# Shaping a nanobody against ribosomal protein eL31

How can one binder satisfy a surface that mixes acidic, basic and oily side chains? That is the chemical problem posed by this site on eL31, an archaeal protein of the large ribosomal subunit, where helices, strands and loops all face the nanobody.

Target sequence: MERVYTVPLGRAWNAQGYRRSEKAMTLLKEFTKRHMKPTEIVIDTAVNEAIWARGIYKPPRKIRVKMTRDGEGVVTVTMAEGEG

Starting nanobody: QVQLVESGGGLVQAGGSLRLSCAASGFTVSTSMMGWYRQAPGKQRELVAAILSSGKTDYGDSVKGRFTISRGNAKNTVYLQMNSLSVEDTAVYYCARIKYRYSKYDGEESDYYWGQGTQVTVSS

This is the structural model for those sequences.
């Protein structure tokens, strides 16, 4: 099963300073758990680096990702580079 | 199995320099996001420096200009060069692989694989 989402990350900016990019990753995992009901989440390095691309203080306010759930319930999160 | 082993800590006088090393196994440093964190007694662990797989770096404001993160890809090792040290830099320094994961079976969410840490003590 494969889905493309635009995941809102704007609430990460409610965290103080250097915790913002960490909070953004937490929000991504929470969204994935709610929408895909995974047994395991694997976030691709490209997604991680996109969230940290402007440094440790400035996560994006949203991110467009592809979530692929396998037969075991493992959800892999990758960048949605026009593959929709 | 991911392992991270820090070394190079010790006692140093204020104004001095230290170079920390983090030897990695079980994964490739050059394709990973790596960081150095520190934790002083009674304080929260804080990010000091990060290096992306692209080679881009960023630093915490309190160390910018004094600390430099780098990697030796042939040695699968991450370094932290620390210059102009002060007593406020006294902490346990941890190397980290920054890779977000969740497993229902482990009962754990983890954004990091941590080393055991190396003590840095700066005396006045």
């Amino acid at each position: 099963m494969e889905r493309v989402y635009t995941v809102p990350l704007g609430r990460a900016w409610n965290a103080q300073g250097y915790r913002r990019s960490e909070k953004a990753m937490t929000l991504l995992k929470e969204f994935t758990k709610r929408h895909m009901k995974p047994t395991e989440i694997v976030i691709d390095t490209a997604v991680n680096e996109a969230i940290w691309a402007r440094g440790i203080y400035k996560p994006p306010r949203k991110i467009r990702v592809k979530m692929t759930r396998d037969g075991e319930g493992v959800v892999t999160v990758t960048m949605a580079e026009g593959e929709g | 199995q991911v392992q991270l082993v820090e070394s190079g800590g010790g006692l140093v006088q204020a104004g001095g320099s230290l170079r920390l090393s983090c030897a990695a196994s079980g994964f490739t440093v050059s394709t990973s996001m790596m960081g150095w964190y520190r934790q002083a007694p009674g304080k929260q662990r804080e990010l000091v420096a990060a290096i992306l797989s692209s080679g881009k770096t960023d630093y915490g404001d309190s160390v910018k200009g004094r600390f430099t993160i780098s990697r030796g890809n042939a040695k699968n090792t991450v370094y932290l060069q620390m210059n102009s040290l002060s007593v406020e830099d006294t902490a346990v320094y941890y190397c980290a692989r920054i890779k977000y994961r969740y497993s229902k079976y482990d009962g754990e969410e983890s954004d990091y694989y941590w080393g055991q840490g190396t003590q840095v003590t700066v005396s006045s």

All structures here are predicted, and each effect on binding is a computed judgement of the interface, not a measurement. Residues are numbered sequentially along each chain, not by an antibody scheme. Each step changes the parent, the best binder so far, within its binding loops, CDR1 to CDR3.

## Step 1: S54V/Y100R

Problem: Ser54 in CDR2 grazes target Glu49, while Tyr100 in CDR3 rests against target Met25, Asn48 and Trp52. Does S54V/Y100R reduce predicted binding?

Solution: Yes, it reduces it, and the parent stays. Arg100 hydrogen-bonds to target Thr45 and pairs backbones with Ile43, but the ring's packing is gone. That loss may be the cost, though Val54 could contribute.

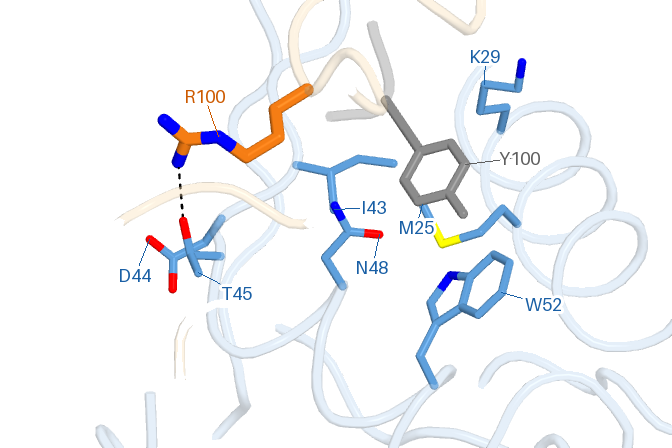
Y100R near target Met25, Ile43, Thr45 and Trp52, with the old side chain gray, the new one orange and target residues blue. Dashes in these pictures mark polar contacts in a single prediction; the text goes by what most predictions agree on, which may be fewer bonds.

## Step 2: Y100L/Y105D

Problem: Tyr100 covers target Met25, Asn48 and Trp52, and Tyr105, also in CDR3, touches target Thr39. Characterise the effect of Y100L/Y105D.

Solution: Neutral: predicted binding is about the same, so the parent stays. Leu100 nestles among target Met25, Leu28, Lys29 and Ile43, while Asp105 finds no lasting partner. Leucine's nonpolar contacts plausibly substitute for the ring's.

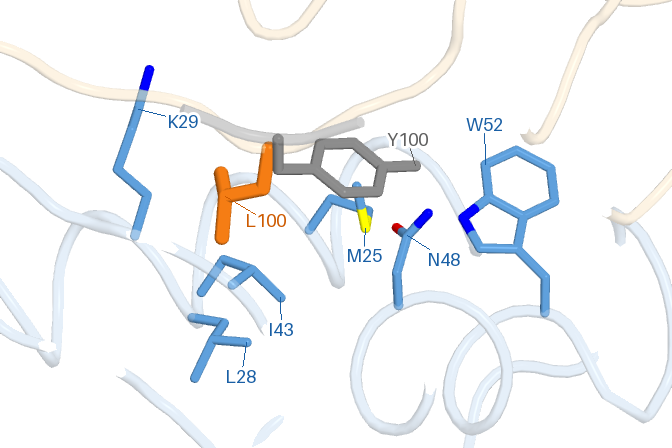
Y100L among target Met25, Leu28, Lys29 and Ile43.

## Step 3: M33Y

Problem: Met33 in CDR1 lies against target Trp52. In the model, does M33Y tighten or loosen the complex?

Solution: It loosens the modelled complex and is dropped. Tyr33 cannot be placed reliably, so contacts offer no explanation. Perhaps a rigid ring fits less easily than flexible methionine.

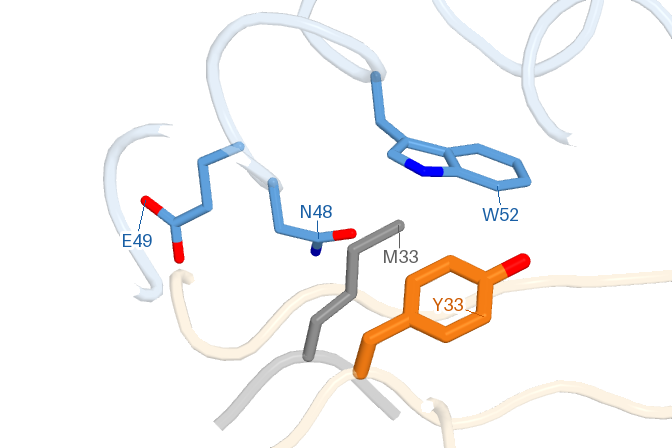
M33Y beside target Asn48, Glu49 and Trp52.

## Step 4: I98Y

Problem: Ile98 in CDR3 scarcely reaches target Asn48 and Trp52. Does I98Y reduce binding?

Solution: No, predicted binding increases, and Tyr98 joins the parent. The ring presses against target Met25 and Asn48, taking over the Met25 contact from binder Tyr100, while binder Leu52 gains contact with target Trp52. The larger side chain probably fills space that isoleucine leaves open.

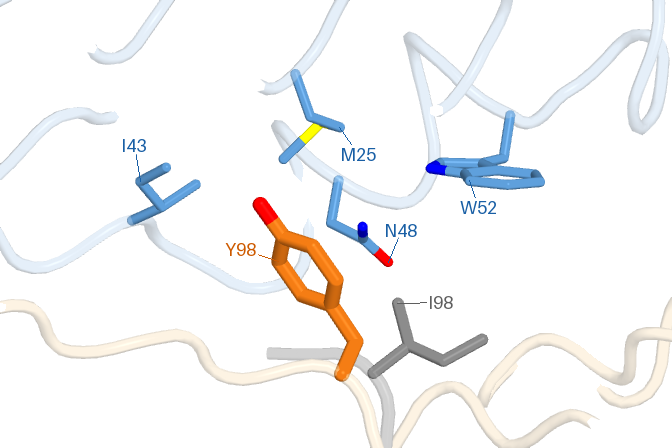
I98Y near target Met25, Asn48 and Trp52.

## Step 5: Y98D/Y102F/K104V

Problem: Tyr98 meets target Met25 and Asn48. Further along CDR3, Tyr102 touches target Lys29 and pairs backbones with Ile41, as Lys104 does with target Thr39. Characterise the effect of Y98D/Y102F/K104V.

Solution: Unfavourable: predicted binding suffers, and the parent stays. Phe102 and Val104 keep the backbone bonds and add packing, but Asp98 offers only a hydrogen bond to target Asn48. Trading a ring for a charge beside methionine is the likeliest cost, though it is not isolated.

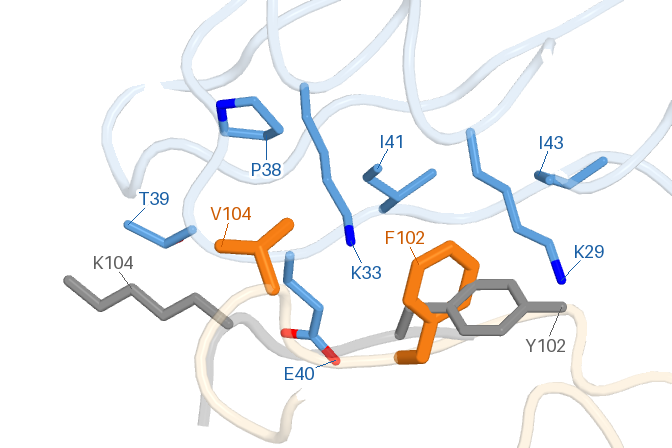
Y102F/K104V near target Lys29, Lys33, Thr39 and Ile41.

## Step 6: Y98M/K104Q

Problem: Tyr98 leans on target Met25 and Asn48, and Lys104 on target Thr39. In the model, does Y98M/K104Q tighten or loosen the complex?

Solution: It loosens the modelled complex, so neither change is kept. Gln104 preserves lysine's contacts. Met98 touches target Trp52 and bonds through its backbone to Asn48, but leaves Met25 to binder Tyr100. This suggests that tyrosine fills position 98 better.

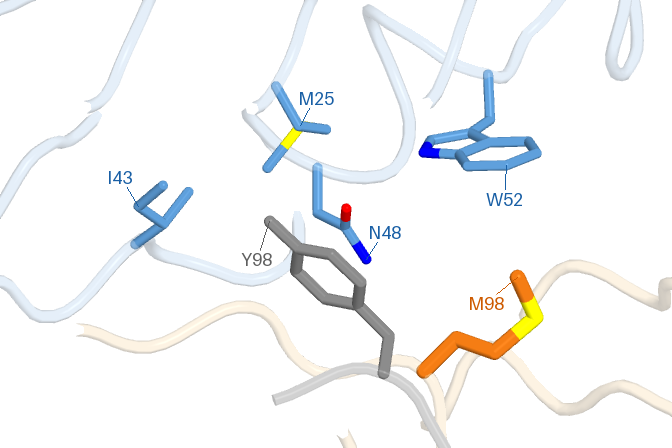
Y98M near target Met25, Asn48 and Trp52.

## Step 7: S53D/D58T/R101G

Problem: In CDR2, Ser53 hydrogen-bonds to target Glu49, and Asp58 to the backbone of target Ile56. Arg101 in CDR3 forms a salt bridge with target Glu40 and touches Val42. Does S53D/D58T/R101G reduce binding?

Solution: Yes, predicted binding falls sharply, and the parent stays. Asp53 bonds to target Thr45 but brings negative charge close to Glu49. Thr58 loses the hydrogen bond, and Gly101 the salt bridge. Repulsion and lost bonds probably add up.

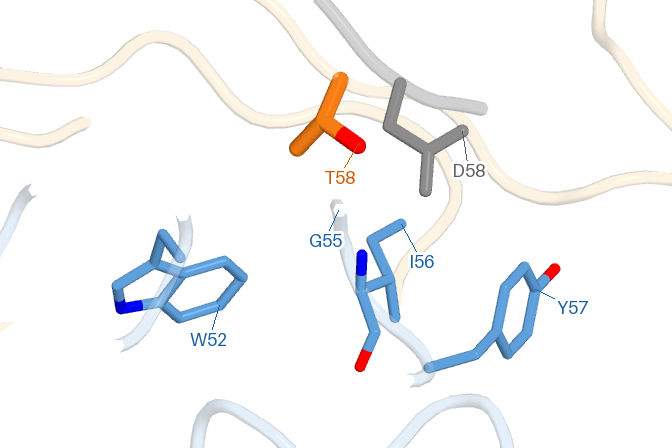
D58T beside target Gly55, Ile56 and Tyr57.

## Step 8: L52N/Y102E

Problem: Leu52 in CDR2 sits against target Glu49 and Trp52, and Tyr102 against target Lys29. Characterise the effect of L52N/Y102E.

Solution: Strongly unfavourable: predicted binding suffers badly, and both changes are dropped. Asn52 has no stable contact. Glu102 keeps its backbone bond and gains a salt bridge with target Lys33, which apparently cannot repay the nonpolar packing lost at the two positions.

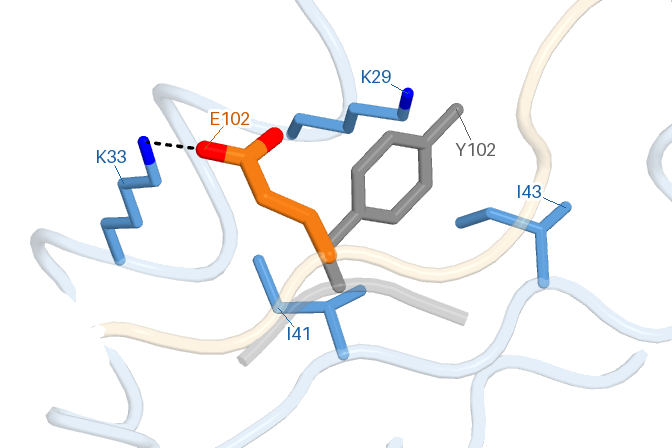
Y102E near target Lys29, Lys33 and Ile41.

## Step 9: M33F

Problem: Binder Met33 rests on target Trp52. In the model, does M33F tighten or loosen the complex?

Solution: It loosens the modelled complex, so methionine stays. Phe33 still touches the tryptophan, leaving the loss unexplained by contacts. Since tyrosine also fares worse, ring shape is a likelier obstacle than the hydroxyl.

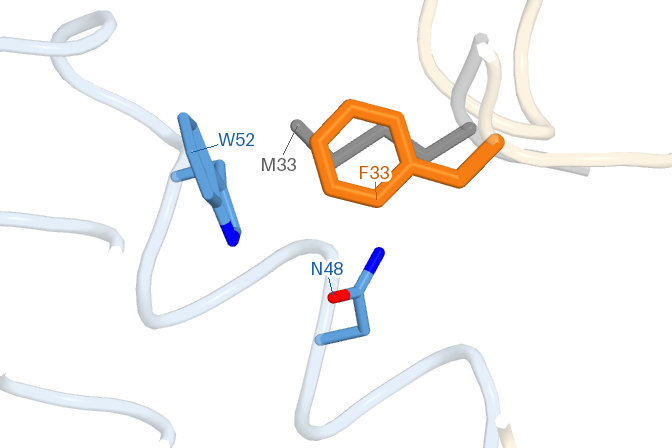
M33F beside target Asn48 and Trp52.

## Step 10: E108D/D111E

Problem: In CDR3, Glu108 has no regular partner on the target, while Asp111 hydrogen-bonds to target Thr26 and forms a salt bridge with Lys29. Does E108D/D111E reduce binding?

Solution: No, predicted binding increases, and both changes enter the parent. Asp108 remains free of the target, and Glu111 keeps the same partners. Only side-chain lengths differ, and the contacts do not explain the gain.

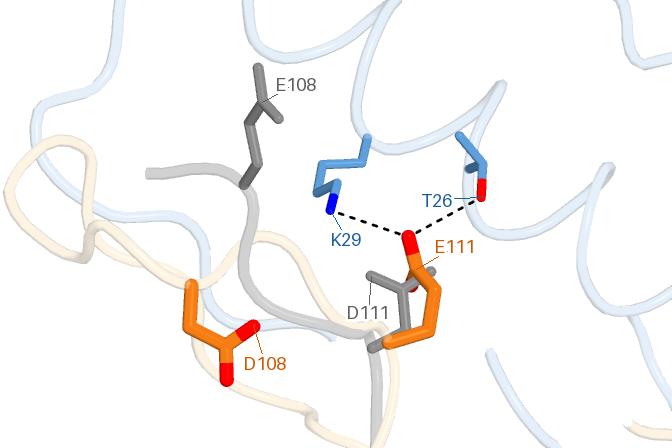
E108D/D111E with target Thr26 and Lys29.

## Step 11: Y102I/K104P

Problem: Tyr102 lies against target Lys29 and Ile41, and Lys104 pairs backbones with target Thr39. Characterise the effect of Y102I/K104P.

Solution: Neutral: predicted binding is essentially unaltered, and the parent stays. Ile102 keeps tyrosine's contacts. Pro104, which has no backbone NH, loses the bond but fits against target Lys33, Pro38 and Ile41, possibly an even trade.

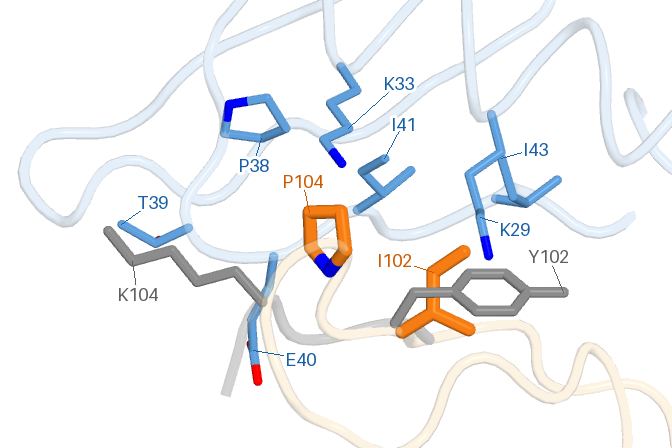
Y102I/K104P near target Lys29, Lys33, Pro38 and Ile41.

## Step 12: K104N/E109W

Problem: Lys104 contacts target Thr39, and Glu109 in CDR3 forms a salt bridge with target Lys33. In the model, does K104N/E109W tighten or loosen the complex?

Solution: It loosens the modelled complex and is set aside. Asn104 retains lysine's contacts, while Trp109 lies along target Lys29 and Lys33. Removing an acid beside these lysines may cost more than the ring returns.

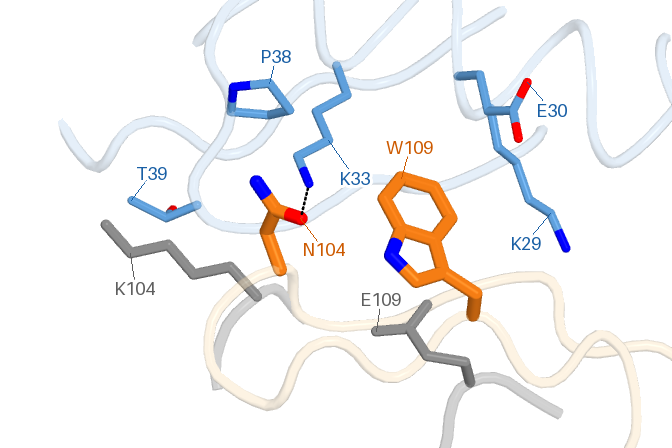
K104N/E109W near target Lys29, Lys33 and Thr39.

## Step 13: D58K/Y100N/S103M

Problem: Asp58 bonds to the backbone of target Ile56. Tyr100 now touches and hydrogen-bonds to target Asn48 and pairs backbones with Ile43. Ser103 in CDR3 skims target Thr39 and Glu40. Does D58K/Y100N/S103M reduce binding?

Solution: Yes, predicted binding drops steeply, and the parent stays. Lys58 bonds instead to the backbone of target Ala53, Asn100 keeps only its backbone pairing, and Met103 touches target Glu40. Losing the grip on target Ile56 and Asn48 probably outweighs these additions.

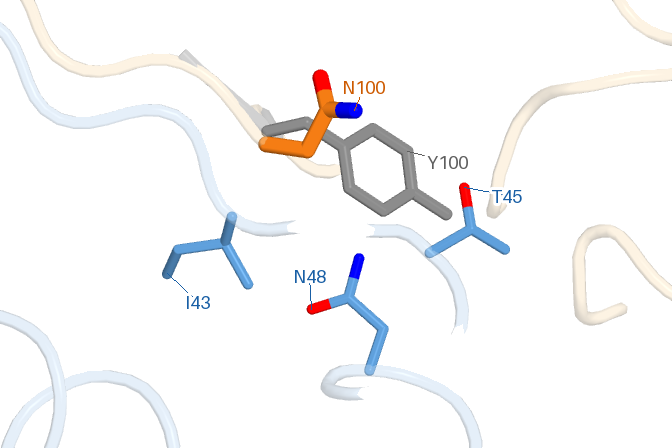
Y100N near target Ile43, Thr45 and Asn48.

## Step 14: S54N/E111N

Problem: Ser54 now hydrogen-bonds to target Glu49 through both side chain and backbone, and Glu111 engages target Thr26 and Lys29. Characterise the effect of S54N/E111N.

Solution: Unfavourable: predicted binding suffers, and neither change is kept. Asn54 loses the side-chain bond. Asn111 bonds to target Thr26 and the Glu22 backbone, but a neutral amide cannot form the salt bridge. Either loss could be responsible.

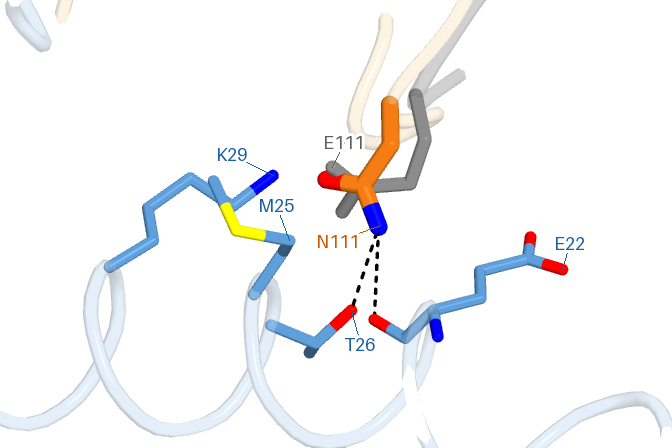
E111N near target Glu22, Thr26 and Lys29.

## Step 15: R101K/Y105N/E111K

Problem: Arg101 and Glu111 form salt bridges with target Glu40 and Lys29 respectively, while Tyr105 brushes target Thr39. In the model, does R101K/Y105N/E111K tighten or loosen the complex?

Solution: It loosens the modelled complex greatly, and the parent stays. Lys101 touches only target Val42, Lys111 hardly reaches the target, and Asn105 has no firm contact. Losing both salt bridges, with a positive charge now near target Lys29, is the likely cause.

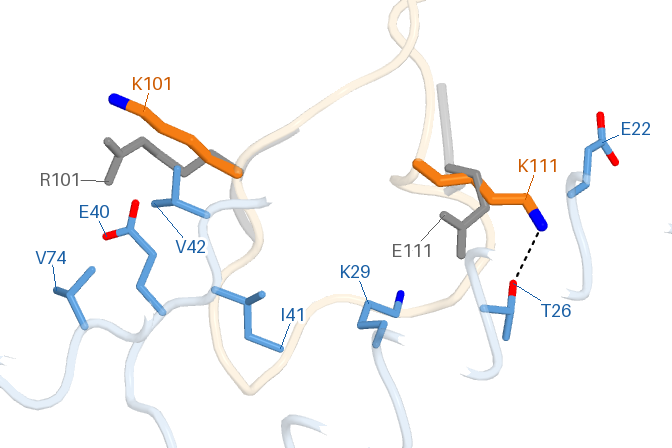
R101K/E111K with target Thr26, Lys29, Glu40 and Val42.

## Step 16: Y102L/K104V/E111D

Problem: Tyr102 rests on target Lys29 and Ile41, Lys104 pairs backbones with target Thr39, and Glu111 bonds to target Thr26 and Lys29. Does Y102L/K104V/E111D reduce binding?

Solution: No, predicted binding increases, and this becomes the parent. Leu102 keeps its backbone bond and meets target Lys29 and Ile43. Val104 tucks against target Lys33 and the stretch from Pro38 to Ile41. Asp111 retains the salt bridge, and binder Asp106 gains one with target Lys33. Broader packing plausibly helps, though no change is isolated. Val104 also appears in step 5, where Asp98 may mask a benefit.

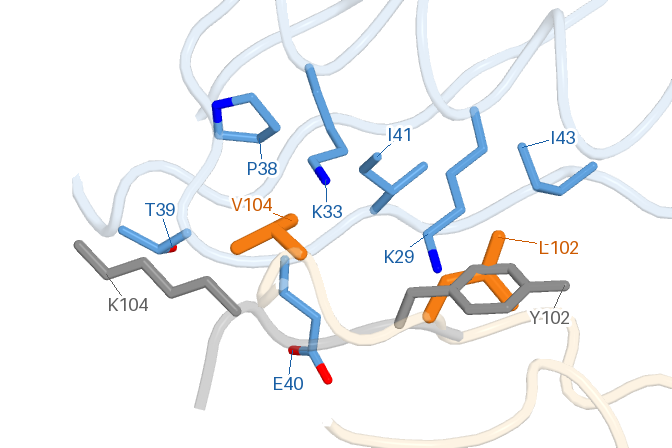
Y102L/K104V among target Lys29, Lys33, Pro38, Ile41 and Ile43.

## Step 17: D58F/L102F/D108P

Problem: Asp58 bonds to the backbone of target Ile56, Leu102 touches target Lys29 and Ile43, and Asp108 has no settled target contact. Characterise the effect of D58F/L102F/D108P.

Solution: Unfavourable: predicted binding suffers, and the parent stays. Phe58 keeps the packing but loses the hydrogen bond, and Pro108 remains unengaged. Phe102 keeps leucine's partners, while binder Val104 slips off target Glu40 and Ile41. The missing bond and reduced packing may both matter.

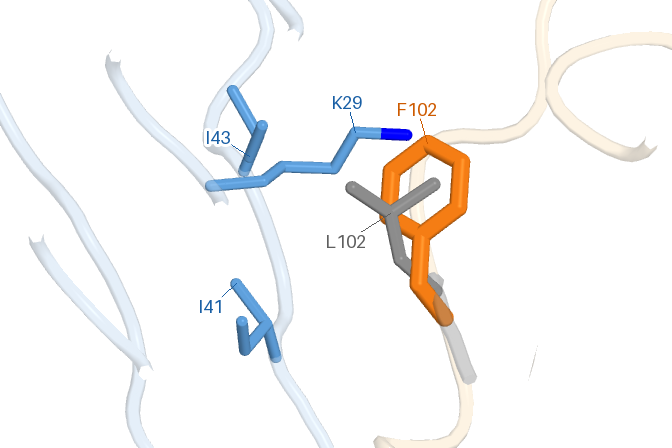
L102F near target Lys29, Ile41 and Ile43.

## Step 18: Y59D/R101F

Problem: Tyr59 in CDR2 grazes target Ile56 and Tyr57. Arg101 lies on target Val42 and pairs charges with Glu40. In the model, does Y59D/R101F tighten or loosen the complex?

Solution: It loosens the modelled complex and is dropped. Asp59 remains peripheral. Phe101 still touches target Val42 but cannot form the salt bridge, and binder Asp106 loses its own with target Lys33. Lost charge pairing is the probable cost.

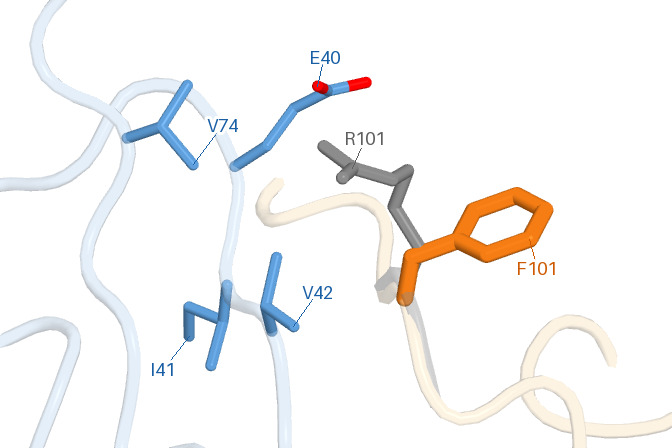
R101F near target Glu40, Val42 and Val74.

## The best design: I98Y/Y102L/K104V/E108D

The parent from step 16 is the best overall, with far better predicted binding than the start and a confidently modelled interface. It descends through steps 4 and 10, with position 111 back at its original aspartate.

Final nanobody: QVQLVESGGGLVQAGGSLRLSCAASGFTVSTSMMGWYRQAPGKQRELVAAILSSGKTDYGDSVKGRFTISRGNAKNTVYLQMNSLSVEDTAVYYCARYKYRLSVYDGDESDYYWGQGTQVTVSS

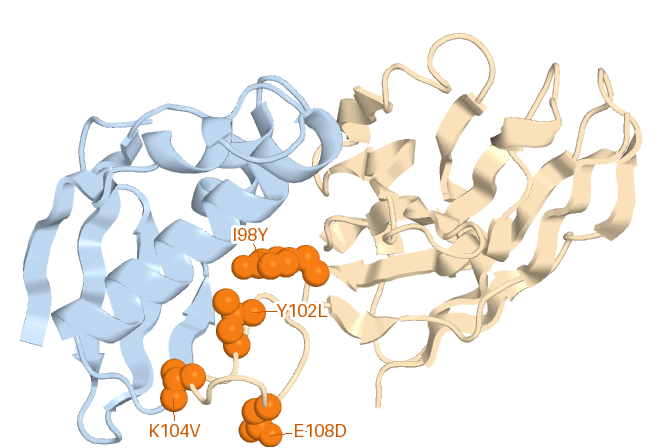
The whole final complex, with the target pale blue, the binder pale orange and side chains that differ from the start as orange spheres.

## What this target wants from a binder

The predictions favour nonpolar packing of particular shapes. Around target Met25, Asn48 and Trp52, they favour binder Tyr98, Met33 and Leu52, with tyrosine or possibly leucine at 100. Only positions 33 and 98 are tested alone, so the other preferences are inferred from combined changes.

Along the target's strand, binder positions 100 and 102 pair backbones with Ile43 and Ile41. Nearby, the predictions favour binder Leu102 and Val104, which lie against target Lys29 and Lys33 respectively: a lysine offers a hydrocarbon stem as well as a charge.

The favoured polar anchors are binder Ser53 and Ser54 for target Glu49, Asp58 for the backbone of target Ile56, Arg101 for target Glu40, and an acid at 111 for target Lys29. Unchanged framework residues, including Tyr37, Gln44, Leu47 and Asp61, extend the interface.

The predictions disfavour aromatic rings at binder position 33, small polar or charged replacements at 52, 98, 100 and 102, like charges facing target Glu49 or Lys29, and bulk gained at the price of a hydrogen bond or salt bridge.